Recognition of a Paenibacillus WXG100 protein by a helical minibinder

The target was a Paenibacillus protein of the WXG100 family, whose members are small helical substrates of type VII secretion. Its binding site ran lengthwise along its helices and took in a connecting loop.

Target sequence: MSRSIVVELVDLMNAEKEINDLMDMLEANKRHVRSIDESIGDWKGKSAEELRRKMDRFQNILGEWIADFKQQQIELVKYTYRMERADRGN

Starting sequence of the 65-residue binder: MSSFSSSASVRARISALVTRIVRYSTPFADDLLSEDFLSEHDGENARTLEDFVGSLFELIEELDE

This is the structural model for those sequences.
Amino acid sequence: MSRSIVVELVDLMNAEKEINDLMDMLEANKRHVRSIDESIGDWKGKSAEELRRKMDRFQNILGEWIADFKQQQIELVKYTYRMERADRGN
Amino acid sequence: MSSFSSSASVRARISALVTRIVRYSTPFADDLLSEDFLSEHDGENARTLEDFVGSLFELIEELDE
Repeated sequence: MSRSIVVELVDLMNAEKEINDLMDMLEANKRHVRSIDESIGDWKGKSAEELRRKMDRFQNILGEWIADFKQQQIELVKYTYRMERADRGN
Repeated sequence: MSSFSSSASVRARISALVTRIVRYSTPFADDLLSEDFLSEHDGENARTLEDFVGSLFELIEELDE
């Protein structure tokens, strides 16, 4: 195994961990948003309605960000596989 | 198709996504601190919202680093 390929594979493993950690943080935040949305369900007034709309939009956007990271994770797995095949000599 | 060509390109794409998250989340968190939301509700409800905004800023700080 070439030293250059070994370093690259280690970097890719670290990138995979970083993506997983970021997705975990976004999922936790999404659960927290949902909890707040439930907590404010009985708040009254125009400002409460606006807050609920803002929280709903944020929850949707969090879902989109998680999907974007999931797509990057898929691409990372593909690239790592190609690097491992190259290390084995094709 | 969209694929990586190096570990540096992986990090660049991750950084670009993180940057977009931070840029959206910062004004959103600031907006939630508006006096209108906090002043309309009692201290426990206001504290619940403040705790959430605090956790948003913690998320933003972790993402920004």

Every structure and binding effect described here was predicted by computation, not measured.

At the outset, the binder's first helix lay along target L12, I19, F69, W65 and F58. Its second helix and the following loop met target S47, L51 and W43, and its third helix ran back past target V33 and M25. Each variant carried one or two substitutions in the parent, the best binder up to that point.

After E40R, the binder was predicted to match the parent in affinity. In the second helix, glutamate had hydrogen-bonded to target S47. Arginine stayed against that serine but exchanged the bond for a salt bridge to target E50, while binder S55 gained a hydrogen bond to target N29. The trade appeared even and was not kept.

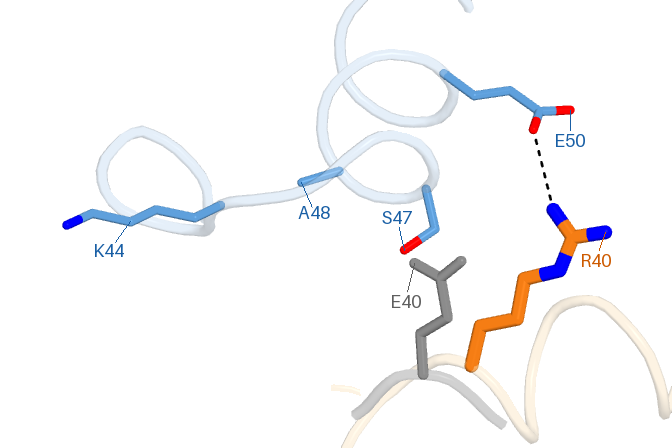
E40R is shown with the old side chain in gray, the new one in orange, and target K44, S47, A48 and E50 in blue. Only one of the repeated predictions is pictured each time, with dashes for its possible hydrogen bonds; some don't hold up in repeat predictions, and the text doesn't count them.

Against the parent, the variant with S7L and F52S lost heavily on predicted affinity. S7, in the first helix, had hydrogen-bonded to target E8 and D11, and F52, in the third, had nestled among target H32, V33, I36, M55 and F58. No reliable complex emerged, and losing either the polar bonds or the nonpolar ring could have been responsible.

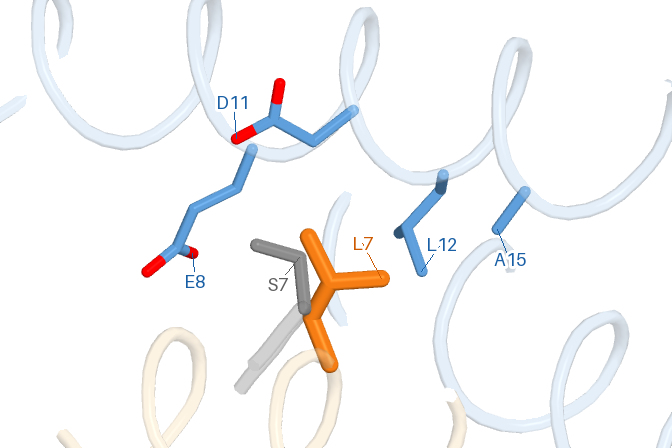
S7L is shown with target E8, D11, L12 and A15.

When R13K was introduced, modelled binding held steady. This first-helix arginine had only grazed target Q72, whereas lysine rested against it, and binder S2 and S3 gained hydrogen bonds to target E75. The charge was conserved, the added contacts brought no evident benefit, and arginine stayed.

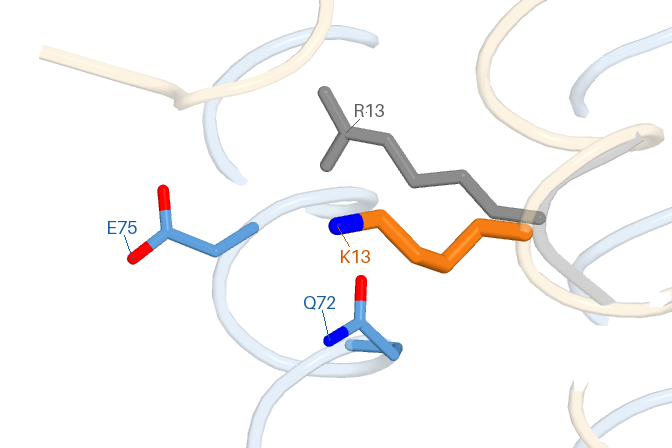
R13K is shown beside target Q72 and E75.

The variant combining Y24N and E40L was expected to bind far more weakly than the parent. Y24 had set its ring from the first helix against target F58, I61 and W65, a surface that small, polar asparagine would probably cover poorly. Leucine could not reproduce the hydrogen bond from E40 to target S47. The binder's placement was uncertain, and the two effects could not be separated.

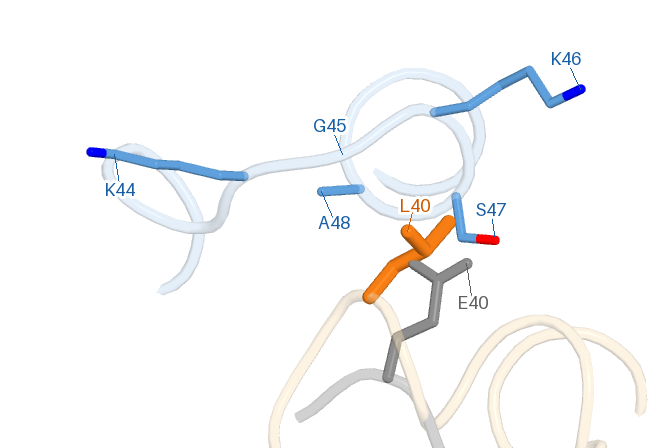
E40L is shown near target K44, S47 and A48, with the variant laid onto the earlier design's pose.

Modelling indicated that V10A left the interface about as strong as before. Valine in the first helix had leaned on target L76, which alanine scarcely reached, while binder I14 picked up a contact with target E18. The extra bulk seemed dispensable, but with nothing gained the parent was retained.

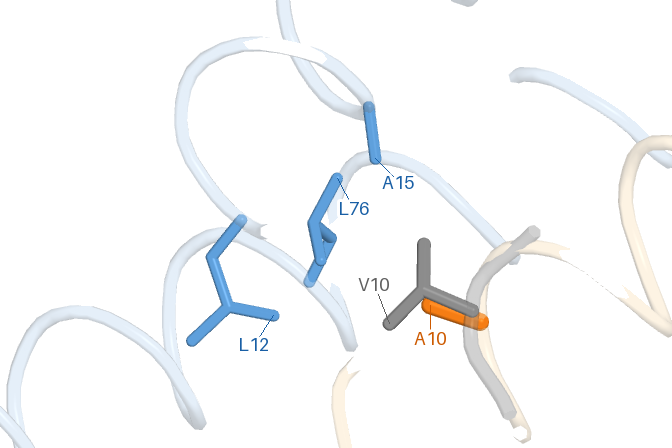
V10A is shown with target L12, A15 and L76.

After F28L, the binder showed a computed loss of affinity. The phenylalanine, late in the first helix, had lain against target K54 and F58. Leucine is also nonpolar, so the loss suggested a need for the ring's reach or flat face, although no dependable structure was available to confirm this.

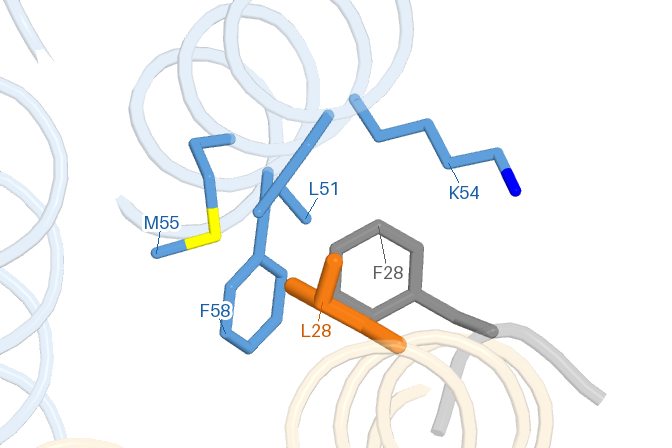
F28L is shown among target L51, K54, M55 and F58.

Compared with the parent, the D31M and E62R variant lost on predicted affinity. Methionine removed the charge behind the salt bridge from first-helix D31 to target K54, and arginine reversed the charge of a third-helix residue that had touched target M25. Either could have mattered, and the new contacts remained unresolved.

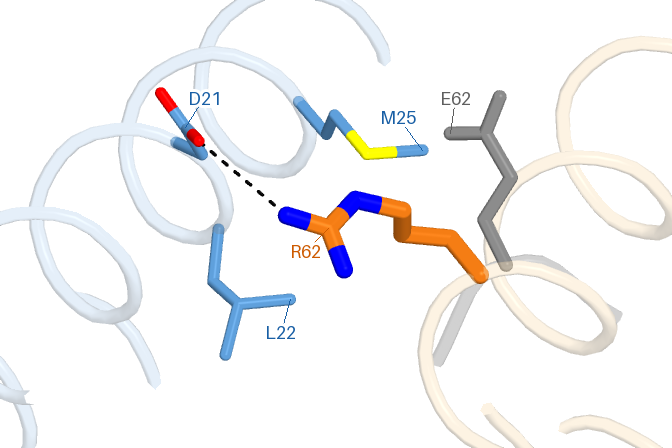
E62R is shown near target D21, L22 and M25.

When L17Y and L32H were introduced into the first helix, predicted binding declined sharply. L17 had fitted against target D68 and F69, while L32 had brushed target L51 and M55. Tyrosine may have crowded the first site, or histidine may have been too polar for the second, but no trustworthy arrangement emerged to distinguish these explanations.

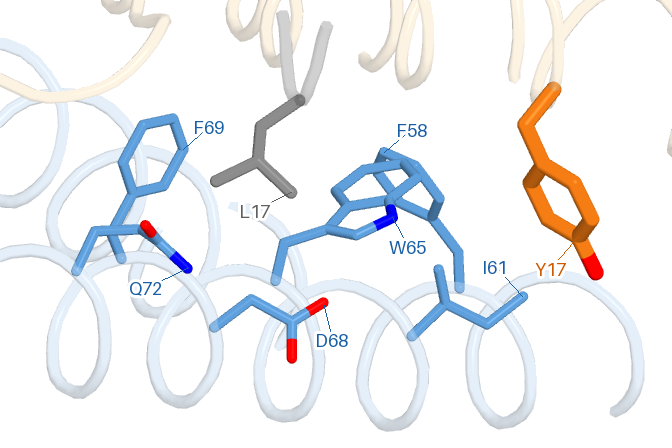
L17Y is shown near target W65, D68, F69 and Q72, with the variant laid onto the earlier design's pose.

The E40Q variant was expected to bind on a par with the parent. Glutamine kept the contact with target S47 but lost the hydrogen bond. Together with E40R, this implied that neither that bond nor the negative charge was essential. Glutamate remained in place.

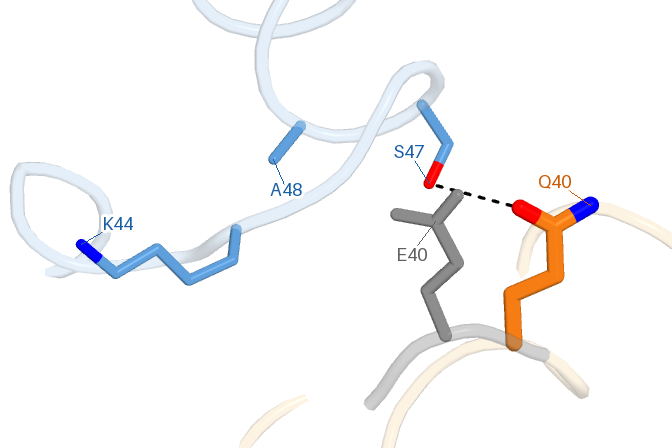
E40Q is shown with target K44, S47 and A48.

In the model, M1V with Y24W strengthened the interface, and this variant became the parent. Tryptophan met target F58, I61 and W65 as tyrosine had, perhaps covering them more fully with its larger ring system. At the binder's amino terminus, methionine had made no lasting contact, whereas valine lightly touched target E75 and R82. Neighbouring binder S2 gained a hydrogen bond to the backbone of target E75 and a contact with target Y79, so the benefit could have come from either region.

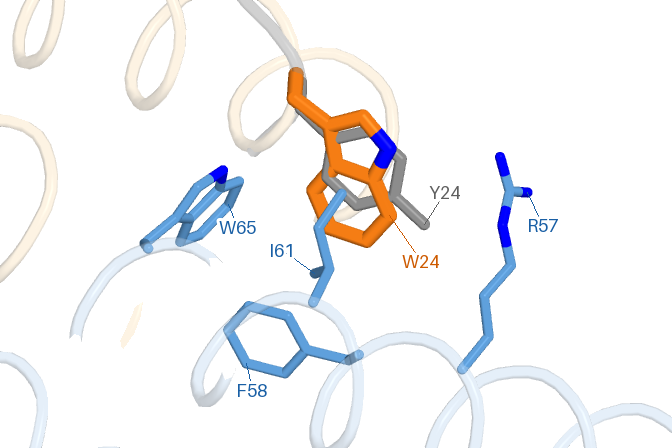
Y24W is shown with target R57, F58, I61 and W65.

After E62A, computed affinity was level with that of the new parent. Alanine still touched target M25, suggesting that this contact did not need the carboxylate, and target H32 exchanged its packing partner from binder F52 to binder S55. The substitution was not carried forward.

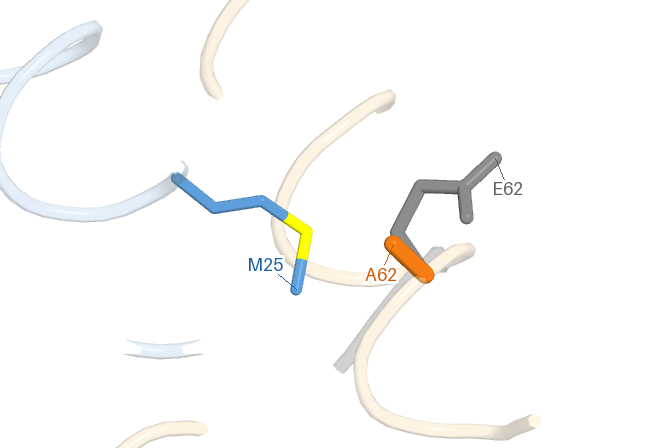
E62A is shown beside target M25.

Against the parent, the F28Y and H41F variant won on predicted affinity, and both substitutions were kept. Tyrosine preserved the ring contacts with target K54 and F58 and added a hydrogen bond to the K54 backbone. In the loop after the binder's second helix, histidine had met only target W43, whereas phenylalanine also reached target S47 and L51.

Nearby, binder E40 gained packing with target S47 as binder F37 lost it, binder T48 met target W43, and binder D51 hydrogen-bonded to target H32. Binder S2 lost its recent contacts. The added hydroxyl and the more nonpolar loop residue were both plausible contributors, but neither was tested alone.

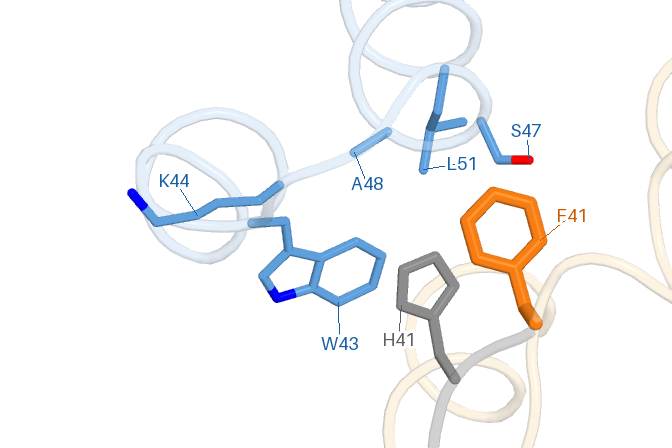
H41F is shown with target W43, S47, A48 and L51.

When F4L and L56G were introduced, modelled binding fell steeply. F4, in the binder's opening loop, had rested on target E75, L76 and Y79, but leucine found no stable partner. In the third helix, glycine gave up the contact of L56 with target F58 and made a backbone hydrogen bond to target N29. Binder F57 now met target F58, and binder I14 left target A15 and E18, suggesting a wider rearrangement that either substitution might have caused.

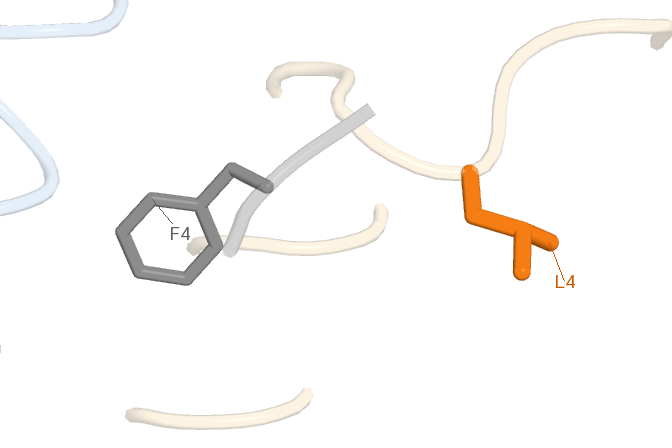
F4L is shown with the old binder laid onto the new pose and no target residue close enough to be drawn.

The R13Y variant was expected to bind more weakly than the parent. Arginine by now both touched and hydrogen-bonded to target Q72. Tyrosine kept the contact but bonded to target D68 instead, and binder R11 lost its salt bridge to target D11. Since lysine had been tolerated earlier, a flexible, positive side chain probably suited this acidic neighbourhood better than a ring.

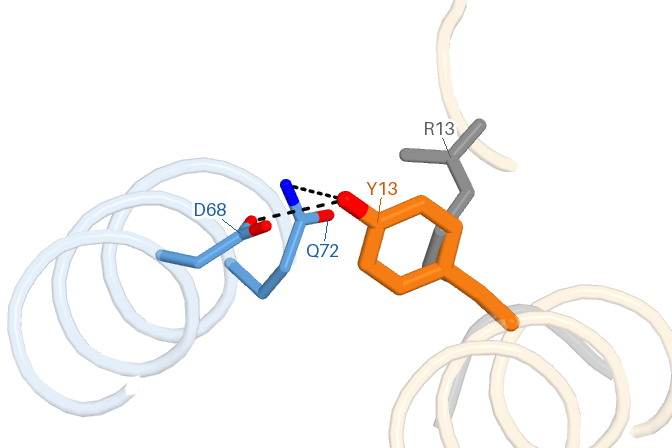
R13Y is shown with target D68 and Q72.

Modelling indicated that S7M weakened the interface. Methionine still lay against target D11 and L12 but lost serine's hydrogen bonds to target E8. The backbone bond from binder S5 to target Y79 also disappeared, and binder R11 switched its salt bridge from target D11 to E18. A small polar residue seemed to seat the start of the helix better.

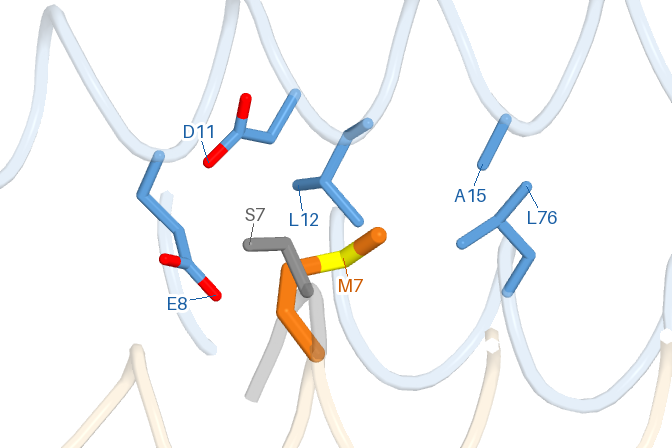
S7M is shown among target E8, D11, L12, A15 and L76.

After W24E and F37T, the binder showed a large loss of predicted affinity and could not be placed with confidence. W24 had covered target R57, F58, I61 and W65, and second-helix F37 had lain against target E50, L51 and K54. Putting a charge on a largely nonpolar patch and shrinking a ring to threonine were both plausible costs.

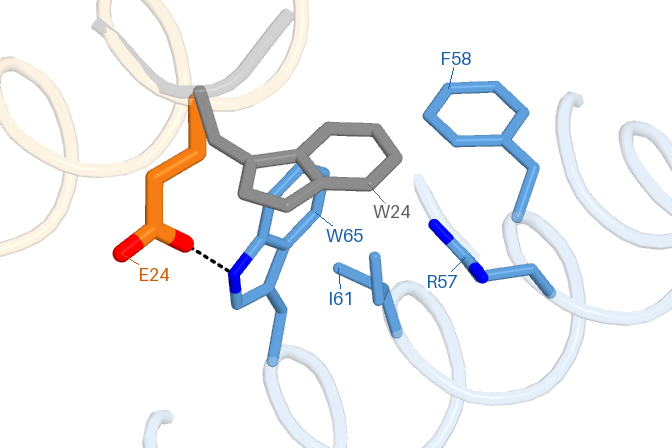
W24E is shown with target R57, F58, I61 and W65.

Relative to the parent, the I21N and N45G variant lost by a wide margin on computed affinity. First-helix I21 had fitted among target L26, W65 and F69, and N45, early in the third helix, had touched target W43. Asparagine may have been too polar for the former site, and glycine may have loosened the helix, though the bound geometry was too uncertain to tell.

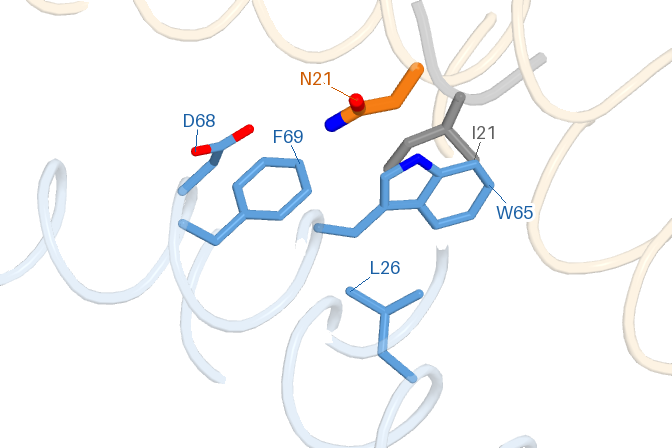
I21N is shown with target L26, W65, D68 and F69.

When N45Q was introduced, predicted binding improved, and the variant became the parent. Glutamine touched target W43 just as asparagine had, while binder D51 and S55 lost hydrogen bonds to target H32 and N29, respectively. The contacts did not explain the gain, although glutamine's longer reach or greater preference for helices may have helped.

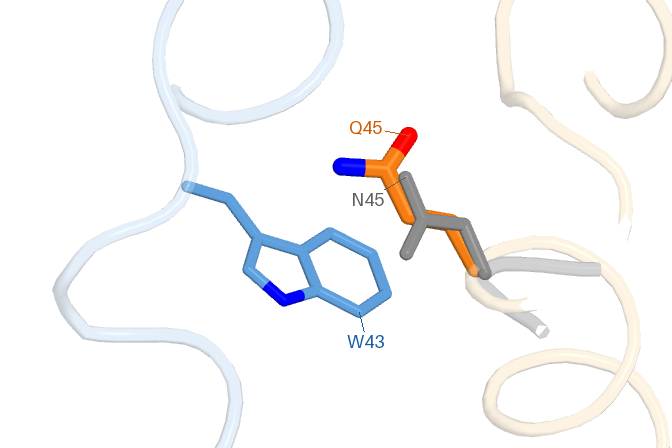
N45Q is shown beside target W43.

The L63F variant was expected to bind about as well as the parent. Near the end of the third helix, leucine had only skimmed target L22, whereas phenylalanine engaged target L22, M25, L26 and F69. Among other shifts, binder V18 lost its contact with target L22, and binder L59 moved from target N29 to F58. The ring may simply have redistributed the packing, and it was not kept.

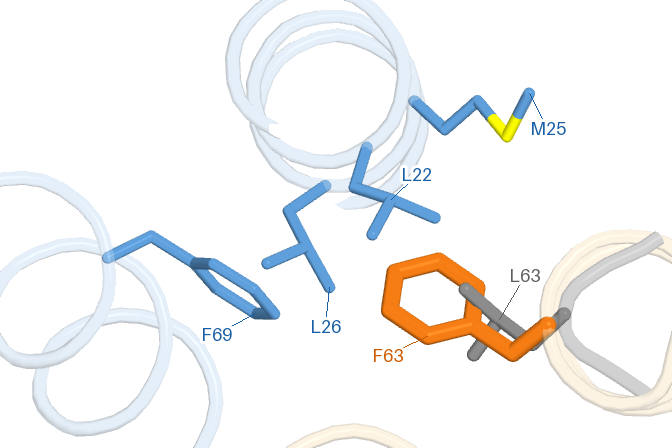
L63F is shown with target L22, M25, L26 and F69.

The best design overall was therefore the N45Q variant, which also carried M1V, Y24W, F28Y and H41F. It was predicted to bind far better than the starting design, through a confidently modelled interface.

Final sequence: VSSFSSSASVRARISALVTRIVRWSTPYADDLLSEDFLSEFDGEQARTLEDFVGSLFELIEELDE

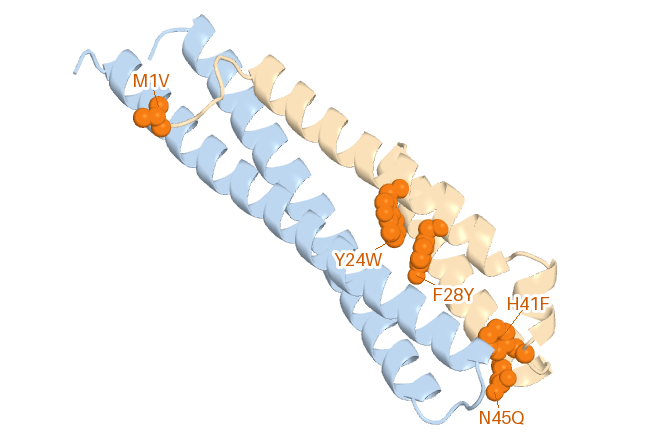
The whole final complex is shown with the target in pale blue, the binder in pale orange and the side chains that differ from the start as orange spheres.

Taken together, the predictions favored a long nonpolar binder face rich in aromatic rings. W24, Y28 and F52 surrounded target F58, while F37 and F41 covered target L51, and F41 and Q45 met target W43. L17, I21 and L56 filled out this face, and F4 extended it to target L76 and Y79. Single substitutions supported a ring over leucine at binder position 28 and glutamine over asparagine at 45. The other preferences on this face rested on paired substitutions and were less certain.

Among the polar positions, the predictions favored a small hydrogen-bonding residue at binder position 7, facing target E8 and D11, and arginine or lysine at 13, beside target Q72. Binder positions 10, 40, 62 and 63 tolerated the single substitutions tried without gaining from them. The changes to avoid, by these predictions, were a bulky side chain at 7, tyrosine at 13, and combinations that made the large nonpolar residues of the binding face smaller, polar or charged.